Student: Which surface of the target, an anti-sigma factor from Pseudomonadota, does this nanobody cover?

Tutor: A mostly helical face, where acidic side chains lie among hydrophobic ones, and an adjoining loop. Every structure and outcome here is computed, not measured.

Student: The target sequence is: MSKNAIALEVSQDEALVLFEWLAELDSNNSGPADGSAEQKVLWKLEGQLERLLVEPLESDYQQLVEEARRNVLATS

The starting nanobody is: QVQLQESGGGLVQAGDSLRLSCAASGRTFSIKRMGWFRQAPGKEREFVAGIFWRSGVTHYADFVKGRFTISRDNVKNTVYLQMNSLKPEDTAVYYCAASLTYRGLLYPEGYDYWGQGTQVTVSS

Computed backbone of the complex, before any changes:
């Protein structure tokens, strides 16, 4: 039983921005230390987003990320 | 920084099965997705199957229709393509591909690393 699970809500645009940032952490070697609890949690979250998002299937993924970033910044 | 080595191709008869393997080496922890593509003579390289690395979620081209299964072995850094019920139309060079980014699982343009290809020939 997963009685201790916590659900968070983000918009579609926020989820996509987060998803790309998580990938950049690995690419830039700026993520949590190897083997850390933080790395494990972030990779679990990244895997959940892989399951939920359709944009990573698309050829215009980068364009969709940039649009999502602009939309997030425009929200007050 | 990622090297891919395919194996398992060959000549088989219609209805037979084959299992392709692709071993990854190098900076494998950075891989976000891997896929199988194929190219028949005179045709463009087309998507067959893909997998996202963190979740293991898979996607298949429509022509697969449940005949092929992509899977992975995280310990060996290897992906597999189990191909069942092969048809002459499946004859092609099969390529393994990998990317360190999420730029389009279904499209060859999104992949930076490619294997040499392995020939699959299905006779009728």
């Amino acid at each position: 039983m997963s009685k201790n699970a916590i659900a968070l809500e983000v918009s579609q645009d926020e989820a996509l921005v987060l998803f790309e940032w998580l990938a950049e952490l690995d690419s830039n070697n700026s993520g949590p230390a190897d083997g850390s609890a933080e790395q494990k949690v972030l990779w679990k979250l990244e895997g959940q987003l892989e399951r939920l998002l359709v944009e990573p299937l698309e050829s215009d993924y980068q364009q969709l990320v940039e649009e999502a970033r602009r939309n997030v910044l425009a929200t007050s | 920084q990622v090297q891919l080595q395919e194996s398992g191709g060959g000549l088989v008869q219609a209805g037979d099965s084959l299992r392709l393997s692709c071993a990854a080496s190098g900076r494998t922890f950075s891989i976000k997705r891997m896929g199988w593509f194929r190219q028949a003579p005179g045709k463009e390289r087309e998507f067959v199957a893909g997998i996202f690395w963190r979740s293991g979620v898979t996607h298949y081209a429509d022509f697969v229709k449940g005949r092929f299964t992509i899977s992975r072995d995280n310990v060996k850094n290897t992906v597999y393509l189990q191909m069942n019920s092969l048809k002459p139309e499946d004859t092609a060079v099969y390529y393994c591909a990998a990317s360190l980014t999420y730029r389009g699982l279904l499209y060859p343009e999104g992949y930076d690393y490619w294997g040499q290809g392995t020939q699959v020939t299905v006779s009728s």

Numbering is sequential along each chain. If we make R54T in the binder's CDR2, do we lose affinity?

Tutor: Yes, predicted affinity falls. Arg54 lies against the target's Trp43, Glu46 and Glu50, forming a salt bridge with Glu46. Threonine hydrogen-bonds to Glu50 and touches Gly47, but is short and uncharged, so losing Trp43 and the bridge probably explains the drop.

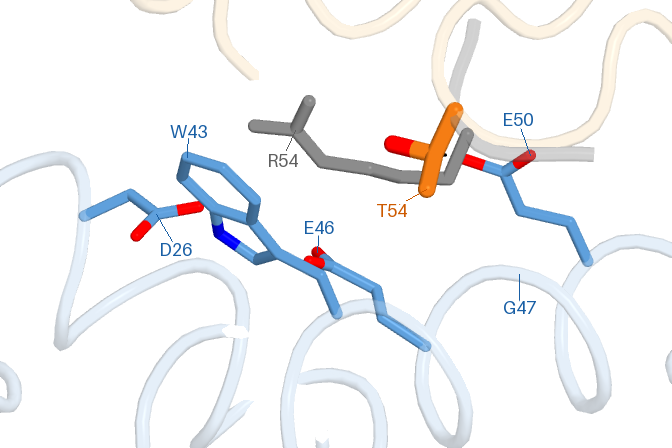
R54T beside target Asp26, Trp43, Glu46, Gly47 and Glu50, with the old side chain gray, the new one orange and the target's residues blue. Each close-up shows one of several predicted models, with close polar atoms joined by dashes; the text follows the consensus of the predictions, so the two can differ.

Student: Does Y102D/Y107E in CDR3 improve binding, or is it a liability?

Tutor: It's a large predicted liability. Tyr102 nestles among the target's Phe19, Ala23, Pro56 and Tyr61 and hydrogen-bonds to Glu46 and Glu50, while Tyr107 covers its Glu58 and Ser59. The mutant has no reliable placement, though acids replacing rings beside glutamates would plausibly be repelled.

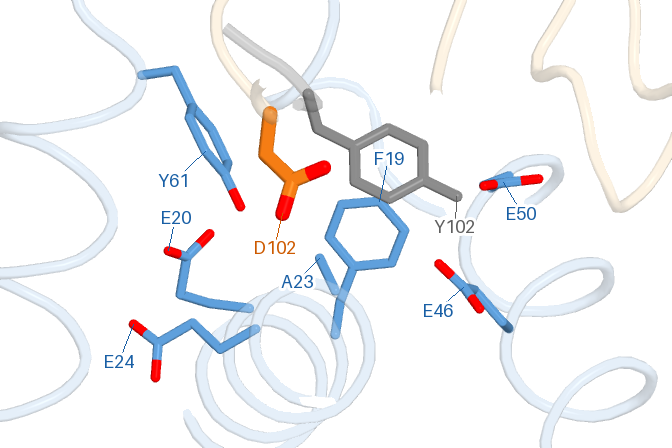
Y102D near target Phe19, Ala23, Glu46, Glu50 and Tyr61.

Student: Is R54M/G104Y neutral as far as binding goes?

Tutor: No, it's strongly detrimental in the model. Methionine still reaches the target's Trp43 but cannot form the salt bridge. Gly104 makes a backbone hydrogen bond to target Pro56; tyrosine loses it and only grazes Ser59 and Gln62. The binder's Leu105 also loses its bond to Pro56, suggesting a displaced CDR3.

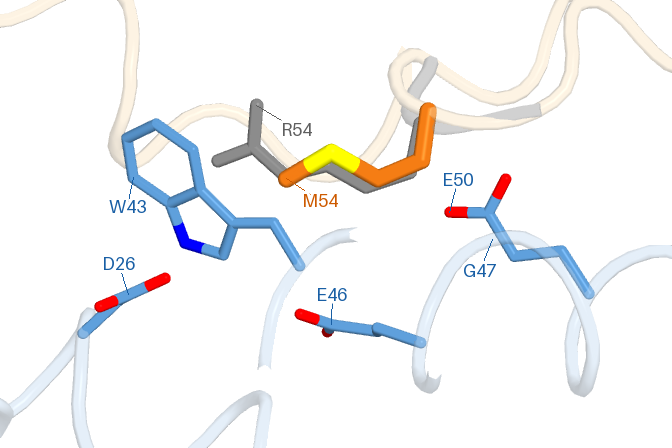
R54M near target Trp43, Glu46 and Glu50.

Student: With the smaller residues of R54G/G104S, do we lose affinity?

Tutor: Yes, predicted affinity falls sharply. The pose is too uncertain to read contacts from. Glycine removes the arginine's charge and reach, and serine may not suit the backbone shape at 104, but we can't divide the blame.

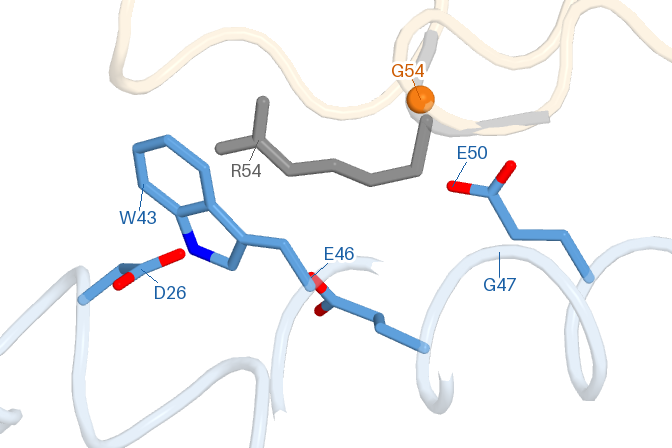
R54G, laid onto the baseline's pose, near target Trp43, Glu46 and Glu50.

Student: Is R54Y an improvement or a liability?

Tutor: A predicted liability. Tyrosine retains arginine's packing and adds hydrogen bonds to the target's Asp26 and Trp43, yet loses the salt bridge. Filling this acidic site apparently doesn't make up for the charge.

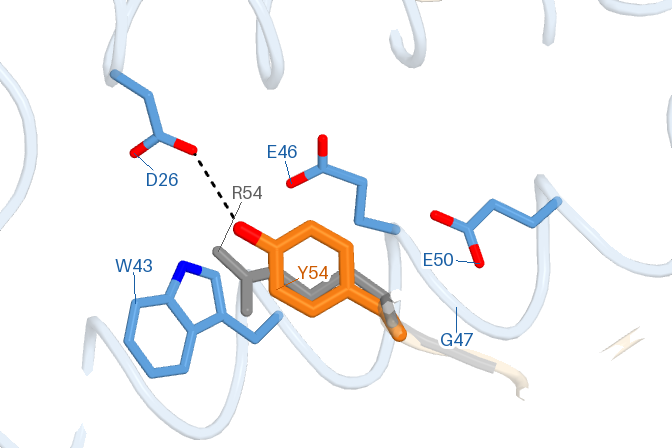
R54Y near target Asp26, Trp43, Glu46 and Glu50.

Student: Is F29G/R103Y neutral?

Tutor: No, it's predicted to be beneficial, and becomes the baseline. In CDR1, Phe29 only brushes the target's Asn29, and glycine makes no lasting contact. In CDR3, Arg103 rests on target Gln62, while tyrosine lies against Tyr61 as well. That aromatic packing may help, though neither change appears alone.

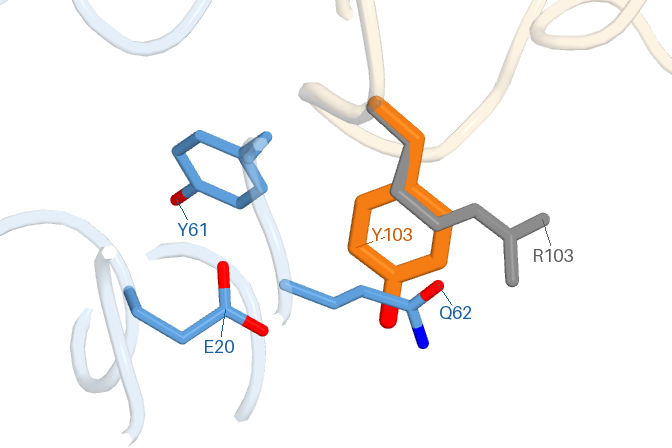
R103Y near target Tyr61 and Gln62.

Student: If we then make Y103A/G104Y, do we lose affinity?

Tutor: Yes, the modelled affinity falls. Alanine still touches the target's Tyr61 and Gln62, with less surface to offer. Tyr104 reaches Gln62 but again gives up glycine's bond to Pro56, and the binder's Phe52 leaves target Leu57.

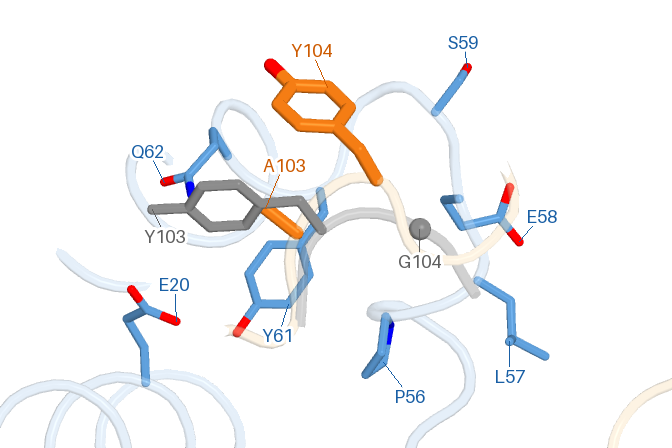
Y103A/G104Y near target Pro56, Leu57, Tyr61 and Gln62.

Student: Y102F removes only a hydroxyl. Does it improve binding, or is it a liability?

Tutor: It's a predicted liability. The ring stays on the target's Phe19 and Ala23, but the hydrogen bonds to Glu46 and Glu50 vanish, as does contact with Pro56 and Tyr61. The binder's Lys32 also loses its bridge to Glu46. The hydroxyl seems to anchor the ring.

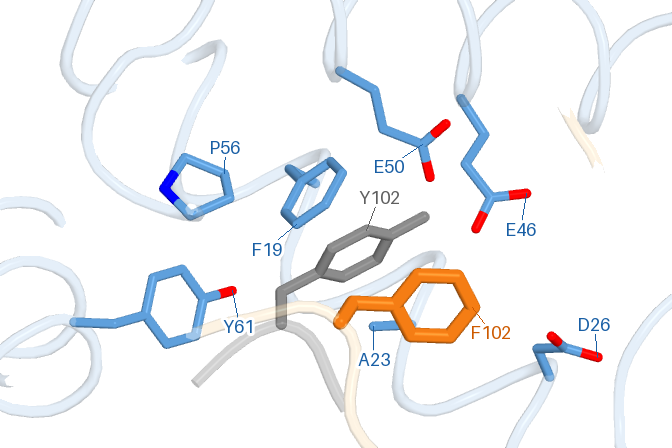
Y102F near target Phe19, Ala23, Glu46 and Glu50.

Student: Is V57E/S99G a neutral pair?

Tutor: No, it's beneficial in the prediction, and we carry it forward. The binder's residue 57, in CDR2, rests on target Arg51 before and after. Glutamate could complement that charge, although no salt bridge appears. Residue 99 in CDR3 has no lasting target contact either way, so the contacts leave the gain unexplained.

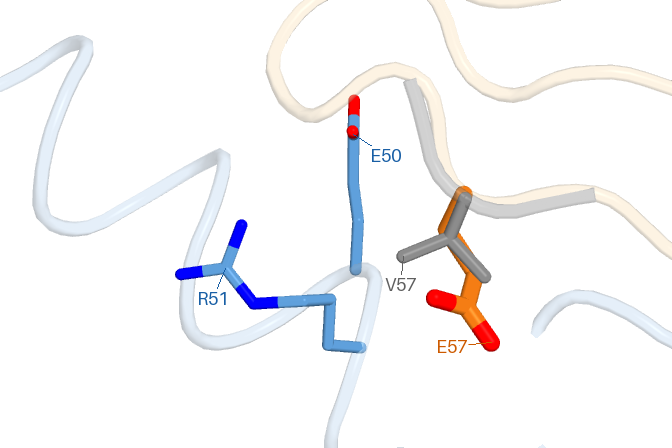
V57E near target Glu50 and Arg51.

Student: Does R33F in CDR1 cost affinity?

Tutor: No, we gain predicted affinity, and this is the new baseline. Arg33 has no stable target contact, and phenylalanine just skims target Pro56. That explains little; perhaps the ring supports the neighbouring binder loops.

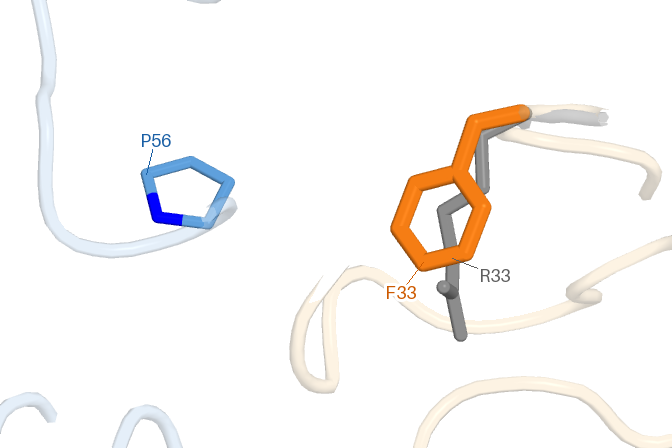
R33F near target Pro56.

Student: Does S55Y in CDR2 help or hurt?

Tutor: It hurts predicted binding. Ser55 sits against the target's Gly47, Glu50 and Arg51, bonding to Glu50 through both backbone and side chain. Tyrosine keeps the backbone bond but loses the other, presumably because its hydroxyl lies too far out.

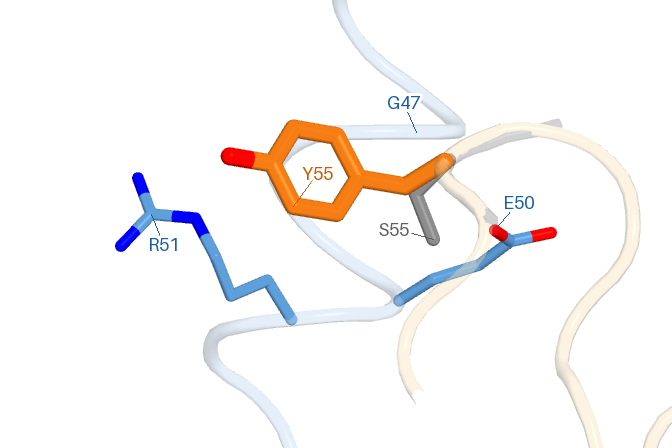
S55Y near target Gly47, Glu50 and Arg51.

Student: Is F52W/L105W neutral for binding?

Tutor: No, it's predicted to be detrimental. Phe52 in CDR2 covers the target's Glu50, Pro56 and Leu57; tryptophan trades Leu57 for Phe19. Trp105 shifts leucine's backbone bond from target Pro56 to Leu57, and the binder's Lys32 loses its bridges to Asp26 and Glu46. The extra bulk may unseat the loops.

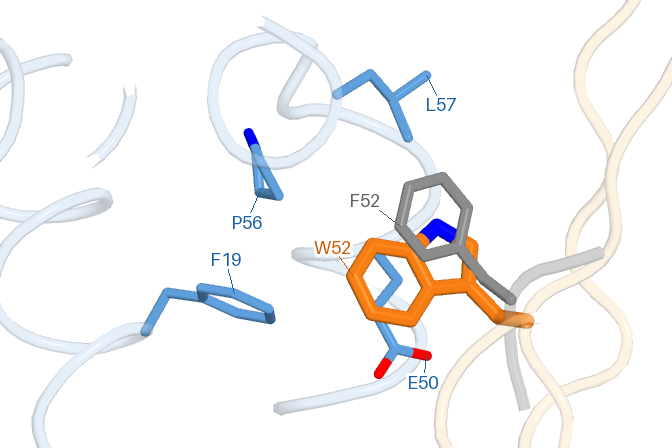
F52W near target Phe19, Glu50, Pro56 and Leu57.

Student: If we make R54K, do we lose affinity?

Tutor: No, predicted affinity is about the same, so the baseline keeps arginine. Arg54 now bridges to both Asp26 and Glu46 on the target. Lysine does likewise and stays on Trp43, although the binder's Lys32 loses its Glu46 bridge. Compared with threonine and tyrosine, this suggests that a long, positive side chain is what matters.

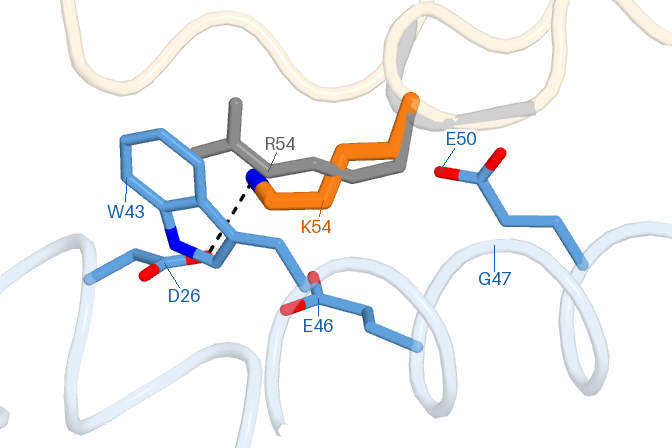
R54K near target Asp26, Trp43 and Glu46.

Student: Does K32L/Y102K improve binding, or is it a liability?

Tutor: It's a severe liability in the model. Leucine touches target Asp26 but cannot replace Lys32's salt bridges. Lys102 leaves tyrosine's pocket for target Gln62, and the binder's Tyr103 moves onto Phe19, Ala23 and Pro56. That rearrangement suggests the pocket prefers a ring.

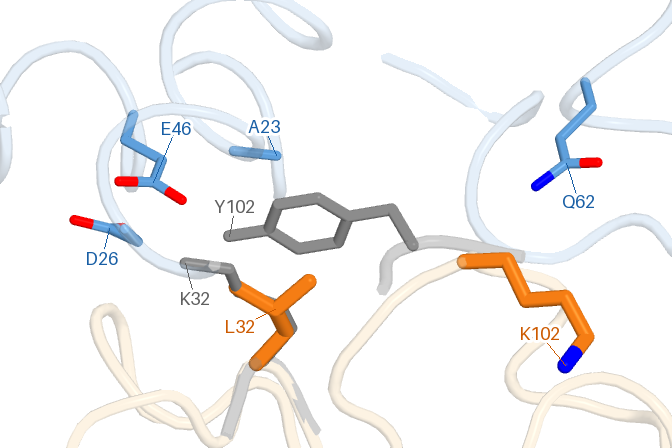
K32L/Y102K, with the old binder laid onto the new pose, near target Ala23, Asp26, Glu46 and Gln62.

Student: Is R54I/Y102M neutral?

Tutor: No, the prediction is much worse. Isoleucine touches the target's Trp43 and Glu46, and methionine its Phe19, Ala23 and Glu46, but the salt bridges and hydrogen bonds at both positions disappear. Hydrophobic contact alone seems insufficient here.

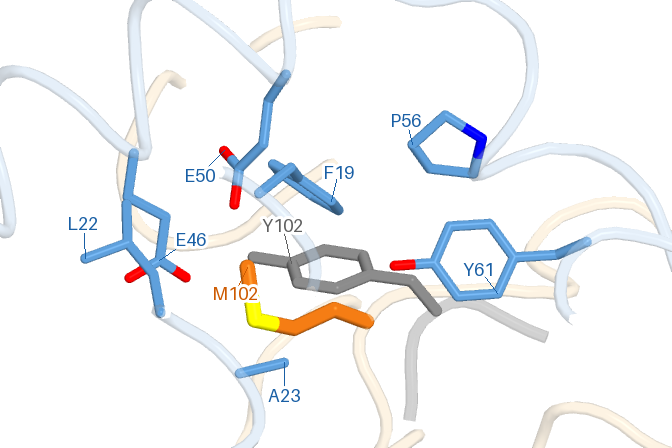
Y102M near target Phe19, Ala23, Glu46 and Glu50.

Student: Do we lose affinity with S55E/Y107R?

Tutor: Yes, predicted affinity drops steeply, and no dependable pose emerges. Glutamate would put a negative charge where serine bonds to target Glu50. Arginine might seem to suit target Glu58, but it replaces the ring resting there. Either could be responsible.

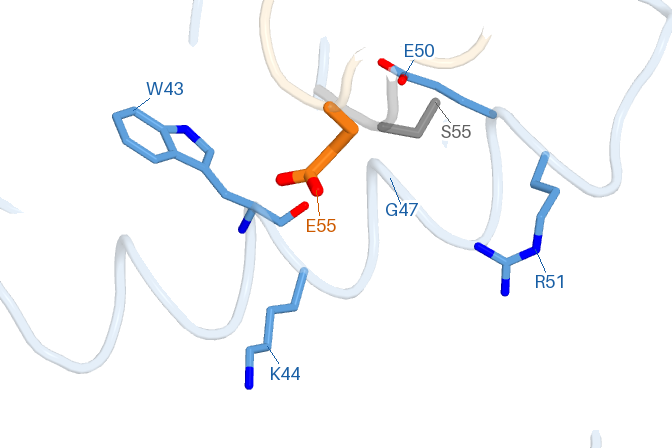
S55E near target Gly47, Glu50 and Arg51.

Student: Is F33G/S55A a gain or a liability?

Tutor: A large predicted liability. Alanine, like tyrosine at 55, loses the side-chain bond to target Glu50, and glycine removes Phe33's light touch on Pro56. The binder's Tyr102 also leaves Pro56, and its Leu106 loses a backbone bond to target Leu57, so the damage appears to spread into CDR3.

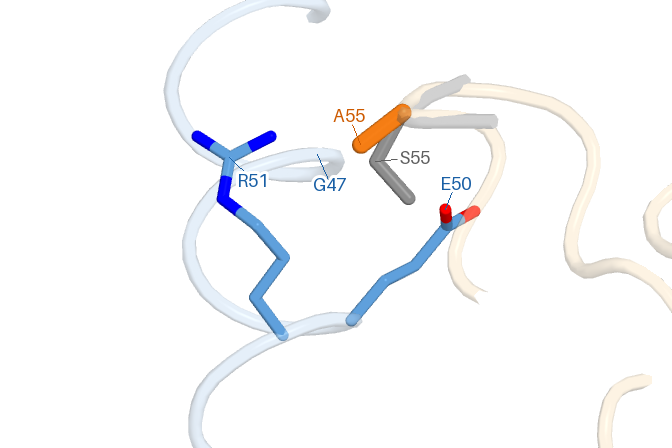
S55A near target Gly47, Glu50 and Arg51.

Student: Is L106Q/Y107K a neutral change?

Tutor: No, it's predicted to be very detrimental. Leu106 packs against target Leu57 and bonds to its backbone, whereas glutamine hardly reaches it. Lysine holds none of Tyr107's contacts, even with target Glu58 nearby, and Gly104 loses its bond to Pro56. This edge seems to need packing more than charge.

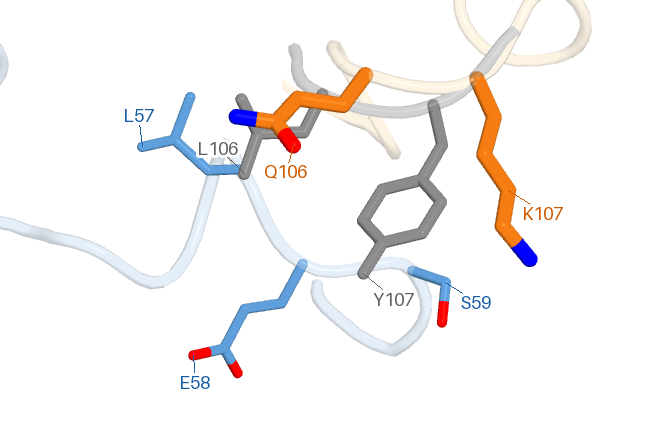
L106Q/Y107K near target Leu57, Glu58 and Ser59.

Student: Which design comes out best overall?

Tutor: The one carrying F29G/R33F/V57E/S99G/R103Y. It is predicted to bind far better than the start, with a confidently modelled interface in which Tyr103 also hydrogen-bonds to target Gln62.

Its sequence is: QVQLQESGGGLVQAGDSLRLSCAASGRTGSIKFMGWFRQAPGKEREFVAGIFWRSGETHYADFVKGRFTISRDNVKNTVYLQMNSLKPEDTAVYYCAAGLTYYGLLYPEGYDYWGQGTQVTVSS

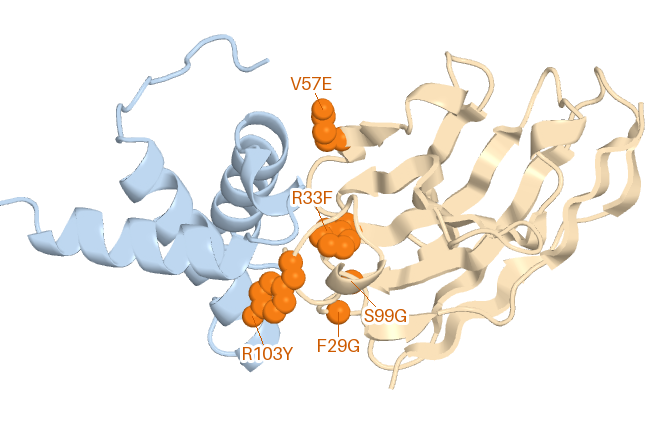
The whole final complex, with the target pale blue, the binder pale orange and side chains that differ from the start as orange spheres.

Student: So what does this target want from a binder?

Tutor: The predictions favor positive side chains facing its Asp26 and Glu46: arginine or lysine at binder position 54, and probably lysine at 32. They favor tyrosine at 102, with its ring against the target's Phe19 and its hydroxyl at Glu46 and Glu50, and a small hydrogen-bonding serine at 55.

Phenylalanine at 33 is favored too. On evidence from paired changes, so are Phe52, Leu105 and Leu106 around the target's Pro56 and Leu57, glycine at 104 for close backbone contact, tyrosines at 103 and 107, and perhaps glutamate at 57 facing target Arg51.

They argue against removing the charge at 54, losing or displacing the hydroxyls at 55 and 102, adding bulk at 52, 104 or 105, and swapping Tyr102 or Tyr107 for charged residues.